Side-chain edits to an antibody Fv modelled against an oxidoreductase subunit

The starting design was an antibody Fv, modelled with loops from both its heavy (VH) and light (VL) variable domains resting on the delta subunit of a clostridial 2-oxoglutarate ferredoxin oxidoreductase. Every structure and effect described here came from computational prediction, and none was confirmed by experiment.

Target sequence: MARGILTFHMDRCKACELCVHFCPKGTLGLDKKIINALGYHPVTAVDPESCTGCGTCALMCPDLVIEVERE

Starting design: VH: EVQLVESGGGLVQPGGSLRLSCAASGFTLSDYIMHWVRQAPGKGLEWVASIFAGLGLTSYADSVKGRFTISADTSKNTAYLQMNSLRAEDTAVYYCARAFPLGGEGRLGTPEYWGQGTLVTVSS VL: DIQMTQSPSSLSASVGDRVTITCRASQSISNYLAWYQQKPGKAPKLLIYSASTLQSGVPSRFSGSRSGTDFTLTISSLQPEDFATYYCQQSSGSLKTFGQGTKVEIK

Co-folded model of the target and the binder:
Amino acid sequence: MARGILTFHMDRCKACELCVHFCPKGTLGLDKKIINALGYHPVTAVDPESCTGCGTCALMCPDLVIEVERE
Amino acid sequence: EVQLVESGGGLVQPGGSLRLSCAASGFTLSDYIMHWVRQAPGKGLEWVASIFAGLGLTSYADSVKGRFTISADTSKNTAYLQMNSLRAEDTAVYYCARAFPLGGEGRLGTPEYWGQGTLVTVSS
Amino acid sequence: DIQMTQSPSSLSASVGDRVTITCRASQSISNYLAWYQQKPGKAPKLLIYSASTLQSGVPSRFSGSRSGTDFTLTISSLQPEDFATYYCQQSSGSLKTFGQGTKVEIK
């Protein structure tokens, strides 16, 4: 199966966590080591190998944080 | 003040359909993640589906994907679980639950308030 | 999929005993773990969220802790109303996985 490649525009992220809770593969989480320019822990791939490139997170993010490519 | 009332459970034959309702009061349903969680008689808890109606987000357990549909009617402040192609292993008490408010790290997807449950029995 | 292995499946204890229940996640779930108490015929009741934060109205004898992927619920001095089944639940992604449950019975 094709893998997904994720790119994060982390300074747009407001840490709403909706993409974390609605990703079907558990790929996403908040990066607790970073505070972005808005003052939030931004979203990151905590298990990037699980991403299938479905694009659900990008389509539903209200702040356009996530770009998805398929290999 | 926060109340969740499940209804629509009952006896149904394998292959049948049933729609469960979760009437919410004391809060605006579309502002929260809502869950359906089930418990087979004498067994543990199993998450079934979630919805965030404010953005139309849904997710499903693999065991129900393609057979169950979670939805909401915001004008009635009610969530639904449409269950199709029912099987004996779907027999359970079905709970509706509301998560914590958005914006709290580490708690958003956590059920905070639960309804009383409604029993679904799938038997020939 | 994230699996939650809860142990023990049951235990017997006396009033006043210290009780410890453990859940292990198959991968990192950060602090996205909750503990529930369920009595027969009732809906689950939230005790602890975010691994260690006590829900409002829950007695302070309940506490939660995390070490890596191992999570612990502790009841420091068991009371008669604490005989129930306890579940952990992870919510680090779209899949919400419960542990198998631990039944705490009177000795």

Numbering runs sequentially along each chain, without an antibody numbering scheme, and residues not marked VH or VL belong to the target. The Fv sat on a helical stretch carrying Leu18, His21 and Phe22. VH Ile33, Phe52, Leu57, Ser59 and Leu102 enclosed the nonpolar Leu18 and Phe22, while VH Leu108 and VL Tyr32 lay against Glu17 and His21. In CDR-L3, VL Ser91, Ser94 and Lys96 hydrogen-bonded to His21. Each step was compared with the incumbent, the best design up to that point.

When VH Thr58→Met + VH Gly104→His + VL Gly93→Phe was introduced, predicted binding declined. These positions, in CDR-H2, CDR-H3 and CDR-L3, had only grazed Phe22, Glu17 and the Val20–Gly26 stretch, respectively. All became bulkier and may have crowded the interface, but the variant could not be placed reliably and no single edit could be blamed.

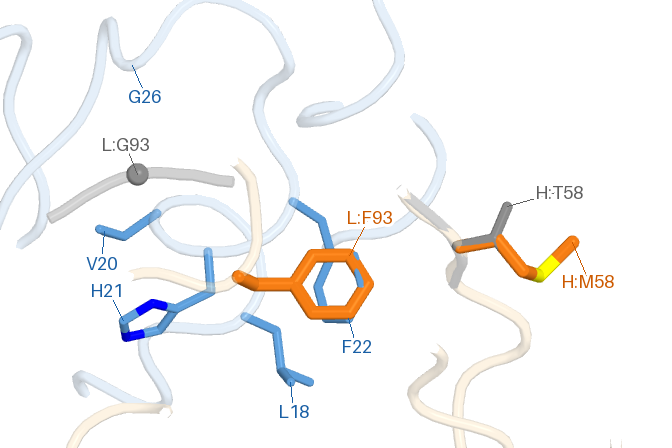
VL Gly93→Phe and VH Thr58→Met near Val20, His21 and Phe22, with the variant laid onto the earlier pose (old side chains gray, new ones orange, target residues blue). Only one of the repeated predictions is pictured each time, with dashes for its possible hydrogen bonds; the text follows the consensus of the predictions, so the two can differ.

With VH Leu57→Trp + VL Tyr32→Phe + VL Ser94→Pro, binding was expected to fall below that of the incumbent. VH Leu57 had rested on Phe22 and Met60, VL Tyr32 had hydrogen-bonded to Glu17, and VL Ser94 had paired its backbone with those of His21 and Cys23. Proline lacks the amide hydrogen such pairing can require, which made it a plausible cause, although no dependable pose emerged to test the idea.

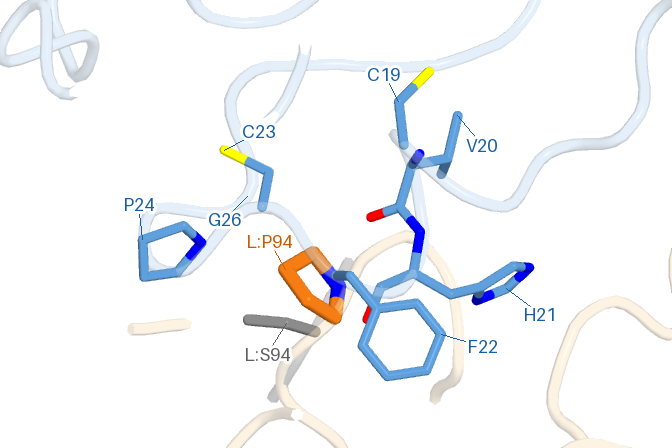
VL Ser94→Pro beside His21, Phe22 and Cys23, with the variant laid onto the earlier pose.

In the VL Asn31→Glu variant, modelled recognition of the target was essentially unchanged. This CDR-L1 position went from brushing Lys32 to forming a salt bridge with it. An exposed ion pair often does little more than repay the cost of displacing water, which may explain the lack of benefit. The edit was not kept.

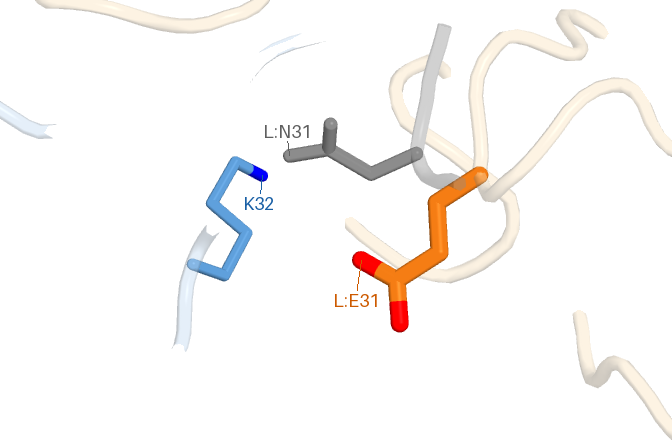
VL Asn31→Glu and the target's Lys32.

The edit VL Tyr32→Phe, made alone, was predicted to leave binding about the same. Without its hydroxyl, the CDR-L1 ring lost the hydrogen bond to Glu17 and shifted from Glu17 and His21 to Leu30, while VL Lys96 made closer contact with His21. The hydroxyl thus appeared dispensable, perhaps because the new contacts compensated. The incumbent retained tyrosine.

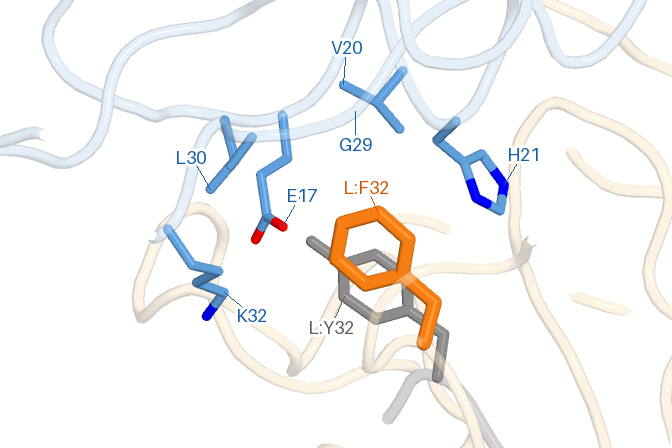
VL Tyr32→Phe among Glu17, His21 and Leu30.

For VH Glu105→Phe + VL Ser94→Arg, the computed effect on binding was neutral. VH Glu105, in CDR-H3, had lain against Leu30, whereas the phenylalanine found no stable partner. VL Arg94 only skirted the target, without the serine's backbone bonds, and VL Tyr32 no longer packed against Glu17. These losses did not explain the level outcome, and neither edit was retained.

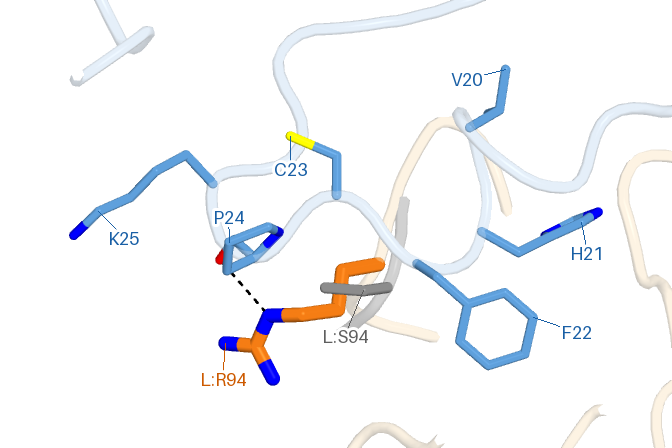
VL Ser94→Arg beside His21, Phe22 and Cys23.

Binding was next modelled for VL Gly93→Leu + VL Leu95→Asn, and the result was parity with the incumbent. Within CDR-L3, the leucine reached Lys25 and Gly26 in a target loop, while VL position 95 made no lasting contact in either form. There was evidently room for a side chain at VL position 93, but this pair brought no net advantage and was set aside.

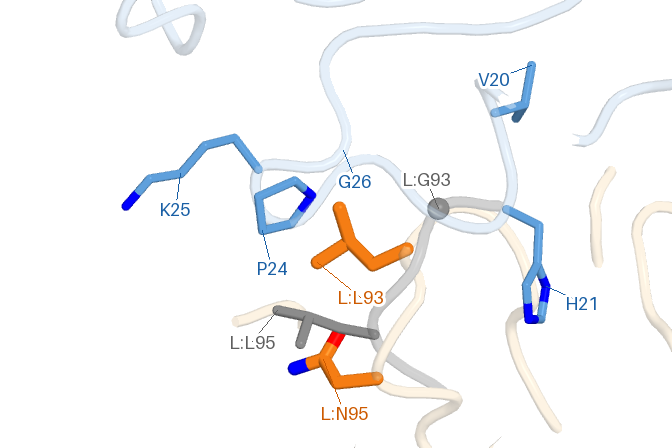
VL Gly93→Leu and VL Leu95→Asn near Pro24, Lys25 and Gly26.

When VH Phe100→Arg + VL Tyr32→Arg + VL Lys96→Tyr entered the incumbent, predicted binding weakened. VH Phe100, in CDR-H3, had no regular target contact, but VL Tyr32 had covered Glu17 and His21, and VL Lys96 had bonded to the His21 backbone. Replacing both the ring and the amine may have unsettled the surroundings of His21, though the lack of a trustworthy pose left this uncertain.

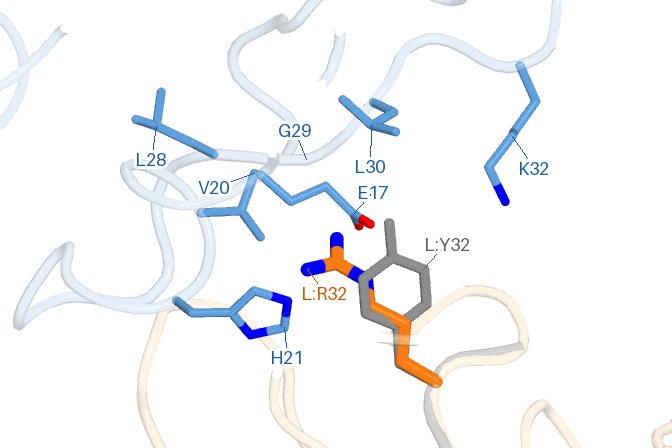
VL Tyr32→Arg near Glu17 and His21, with the variant laid onto the earlier pose.

With VL Gly93→Arg + VL Ser94→Arg, binding was expected to rise, and the variant became the incumbent. VL Arg93 lay along Lys25 and Gly26, farther than glycine had reached. VL Arg94 preserved the backbone bonds to His21 and Cys23 and extended its packing from Phe22 to Pro24. Neither formed a salt bridge, suggesting that the long side chains served by covering the target loop. VH Leu108 also gained a backbone bond to His21. The step did not separate the two edits.

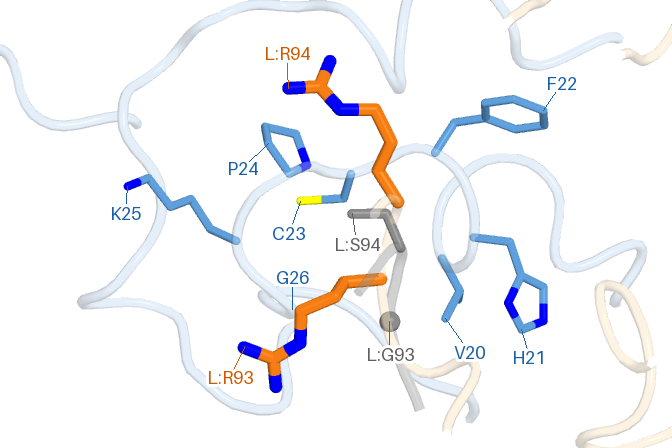
VL Gly93→Arg and VL Ser94→Arg along the target from His21 to Gly26.

In the VH Leu57→Trp + VH Gly106→Arg + VL Arg93→Glu variant, predicted recognition was far poorer. The edits enlarged the CDR-H2 residue touching Phe22 and Met60, replaced a CDR-H3 glycine whose backbone bonded to Glu17, and reversed the charge lying on Lys25 and Gly26. Any could have been harmful, and no credible pose was available to distinguish them.

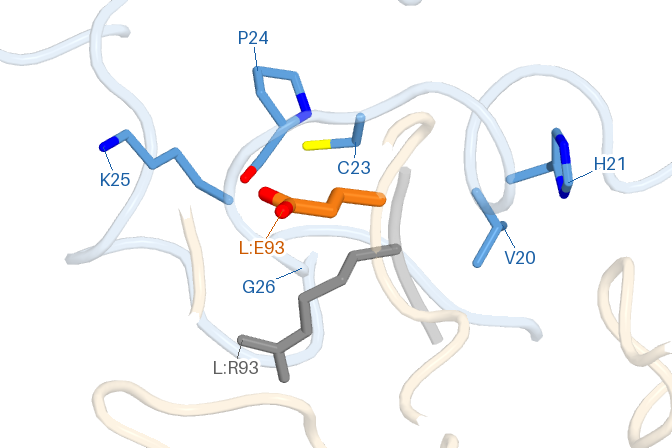
VL Arg93→Glu near Pro24, Lys25 and Gly26.

Making VH Glu105→Phe + VH Leu108→Gly + VL Ser30→Asn was predicted to improve binding, and all three edits were carried forward. In the incumbent, VH Glu105 had touched Leu30, formed a salt bridge with Lys32 and hydrogen-bonded to His41; the phenylalanine simply packed against His41. VH Gly108 gave up the leucine's contacts with Glu17, Leu18 and His21 but made a backbone bond to Glu17. VL Asn30, in CDR-L1, came just within reach of Gly29 and Val46. A gain despite the lost contacts suggested that a more flexible CDR-H3 settled better, though no edit was isolated.

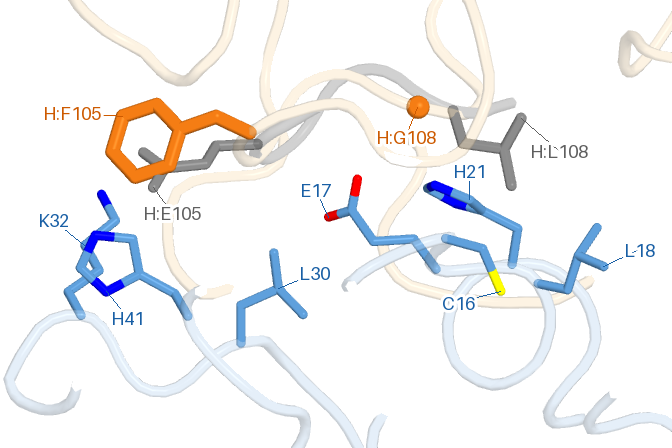
VH Glu105→Phe and VH Leu108→Gly near Glu17, His21, Lys32 and His41.

For VL Arg93→Leu, the computed effect on binding was strongly unfavorable. The leucine left Lys25 and Gly26 and only brushed Val20, Leu28 and Val46. Packing was also lost between VL Arg94 and Phe22, VL Tyr32 and Val20, and VH Leu102 and Cys16. Leucine had been tolerated here when it replaced glycine in a different background, so the loss more likely reflected arginine's value in holding this pose, through its length or polar tip, than a clash.

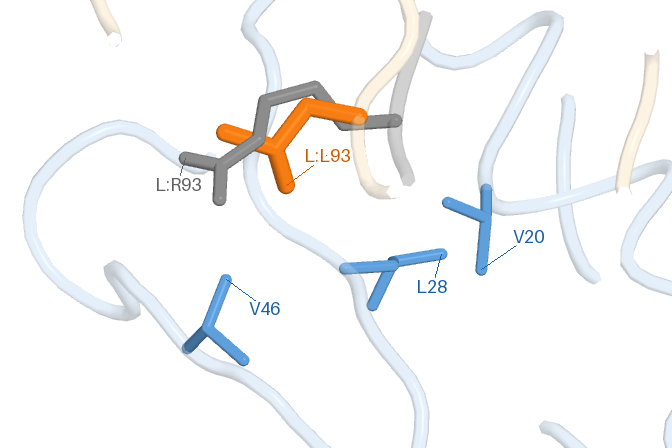
VL Arg93→Leu with Val20, Leu28 and Val46, the old binder being laid onto the new pose.

Binding was then modelled for VH Phe105→Gly, and the result was level with the incumbent, which was retained. The ring's contact with His41 gave way to a backbone-to-backbone bond with Ala15. This part of CDR-H3 apparently could engage the target in either way, so the ring was unlikely to be the sole source of the earlier gain.

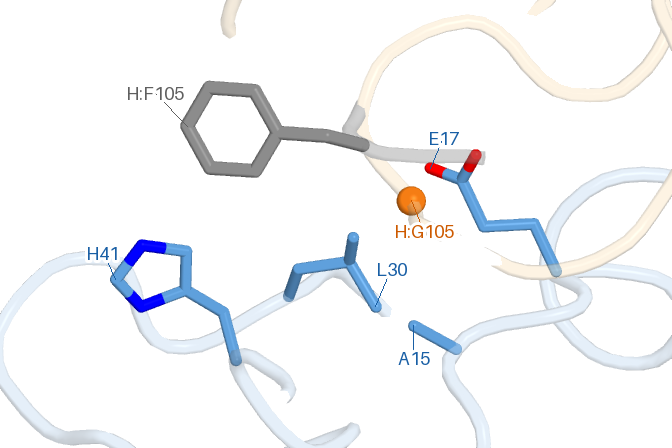
VH Phe105→Gly with Ala15, Glu17 and His41.

When VH Leu55→Ile + VH Gly103→Ile + VH Gly104→Gln was introduced, predicted binding dropped. In CDR-H2, VH position 55 kept only a faint contact with Met60. The two CDR-H3 glycines had lain close to the Lys14–Glu17 loop, and both replacements drew away from it. Small residues may have let the backbone approach this loop, although the edits were not tested separately.

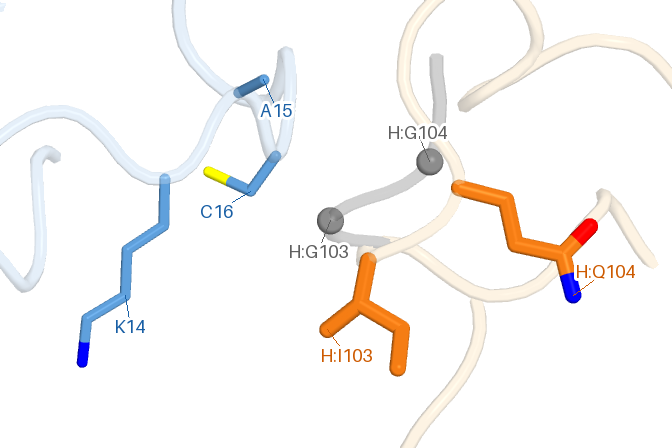
VH Gly103→Ile and VH Gly104→Gln near Lys14, Ala15 and Cys16.

With VH Leu55→Val + VH Gly106→Leu, binding was again expected to decrease. The shorter valine lost the light contacts with Leu18 and Met60, while VH Leu106 packed on Leu30 and Lys32, where glycine had merely skimmed Glu17 and Leu30. The added packing did not suffice, perhaps because CDR-H3 needed glycine's flexibility or CDR-H2 needed leucine's reach.

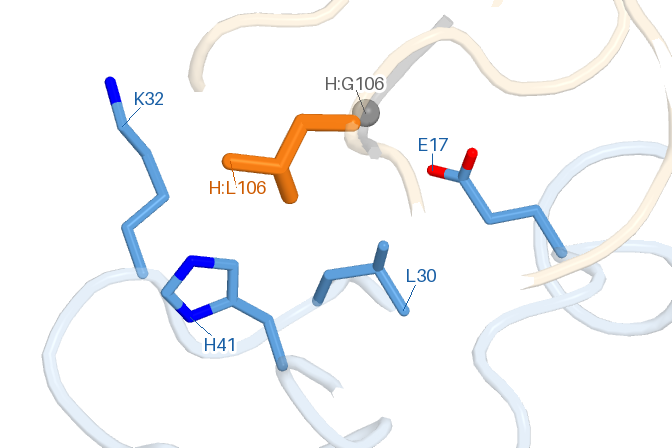
VH Gly106→Leu among Glu17, Leu30, Lys32 and His41.

In the VH Gly103→Leu + VH Phe105→Asn + VL Arg94→Leu variant, modelled recognition was poorer. VL Leu94 reproduced the arginine's backbone bonds and its packing on Phe22 and Pro24. Both new CDR-H3 residues only grazed Ala15, and the His41 contact disappeared, as did that of VH Ser59 with Phe22. Since VH position 105 had tolerated losing its ring, filling VH position 103 was a reasonable but unproven suspect.

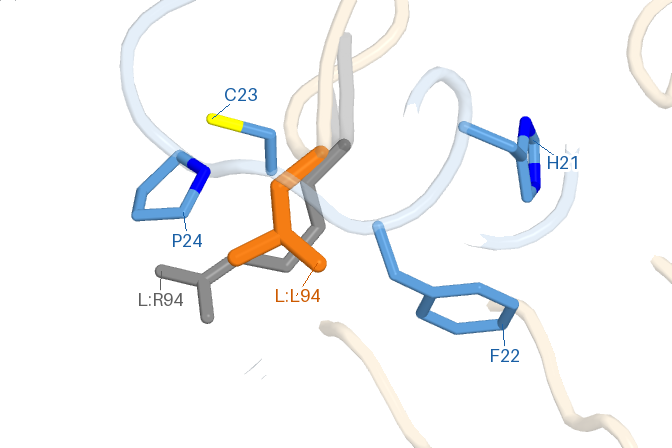
VL Arg94→Leu against His21, Phe22, Cys23 and Pro24.

The edit VH Gly109→Ile was predicted to strengthen binding and was kept. This CDR-H3 glycine had scarcely reached His21, whereas isoleucine packed against it, plausibly restoring cover once provided by VH Leu108. VH Ile33 left His21, while VH Leu55 gained contact with Pro62 and VH Leu57 with Leu18. As a lone edit, it could be credited with the improvement.

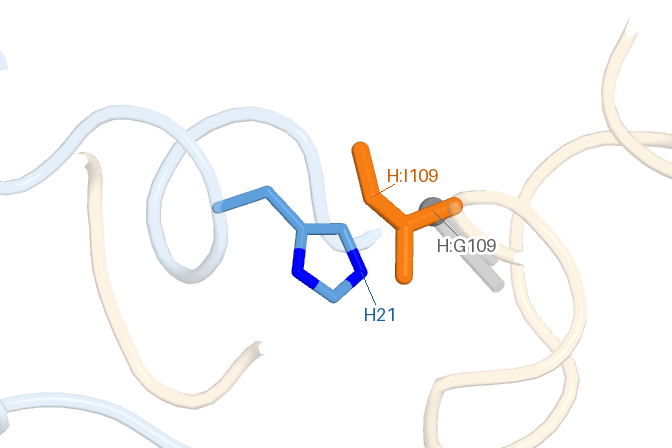
VH Gly109→Ile and the target's His21.

The best design overall therefore carried VH Glu105→Phe + VH Leu108→Gly + VH Gly109→Ile + VL Ser30→Asn + VL Gly93→Arg + VL Ser94→Arg. Its predicted binding was far better than at the start, with moderate confidence in the modelled interface.

Final design: VH: EVQLVESGGGLVQPGGSLRLSCAASGFTLSDYIMHWVRQAPGKGLEWVASIFAGLGLTSYADSVKGRFTISADTSKNTAYLQMNSLRAEDTAVYYCARAFPLGGFGRGITPEYWGQGTLVTVSS VL: DIQMTQSPSSLSASVGDRVTITCRASQSINNYLAWYQQKPGKAPKLLIYSASTLQSGVPSRFSGSRSGTDFTLTISSLQPEDFATYYCQQSSRRLKTFGQGTKVEIK

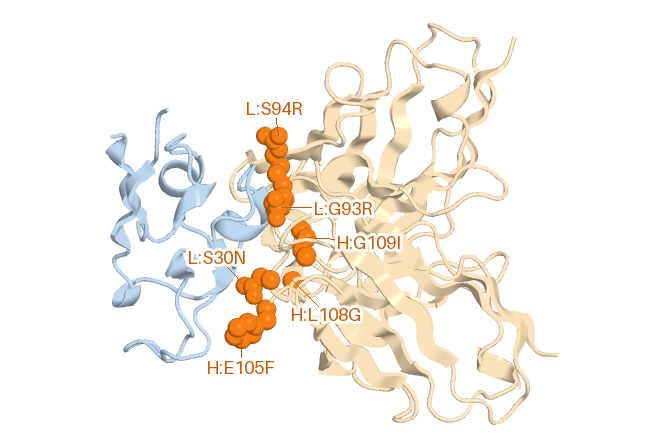
The whole final complex, with the target pale blue, the binder pale orange and side chains differing from the start as orange spheres.

The predictions favored a binder that covered Leu18 and Phe22 with mostly nonpolar side chains, as VH Ile33, Phe52, Leu57 and Leu102 did, and that surrounded His21 with an aromatic ring at VL position 32, isoleucine at VH position 109 and hydrogen bonds from VL Ser91 and Lys96. The Pro24–Gly26 loop was best met by arginine at VL position 93, beside a residue at VL position 94 able to pair its backbone with His21 and Cys23. VH Gly103 and Gly106 bonded through their backbones to Cys16 and Glu17 in the final model, whereas VH position 105 was permissive and an added salt bridge to Lys32 brought no predicted gain.

The clearest change to avoid was replacing VL Arg93 with leucine. On the weaker evidence of combined edits, the predictions also disfavored side chains at VH Gly103, Gly104 and Gly106, tryptophan at VH position 57, β-branched residues at VH position 55 and proline at VL position 94.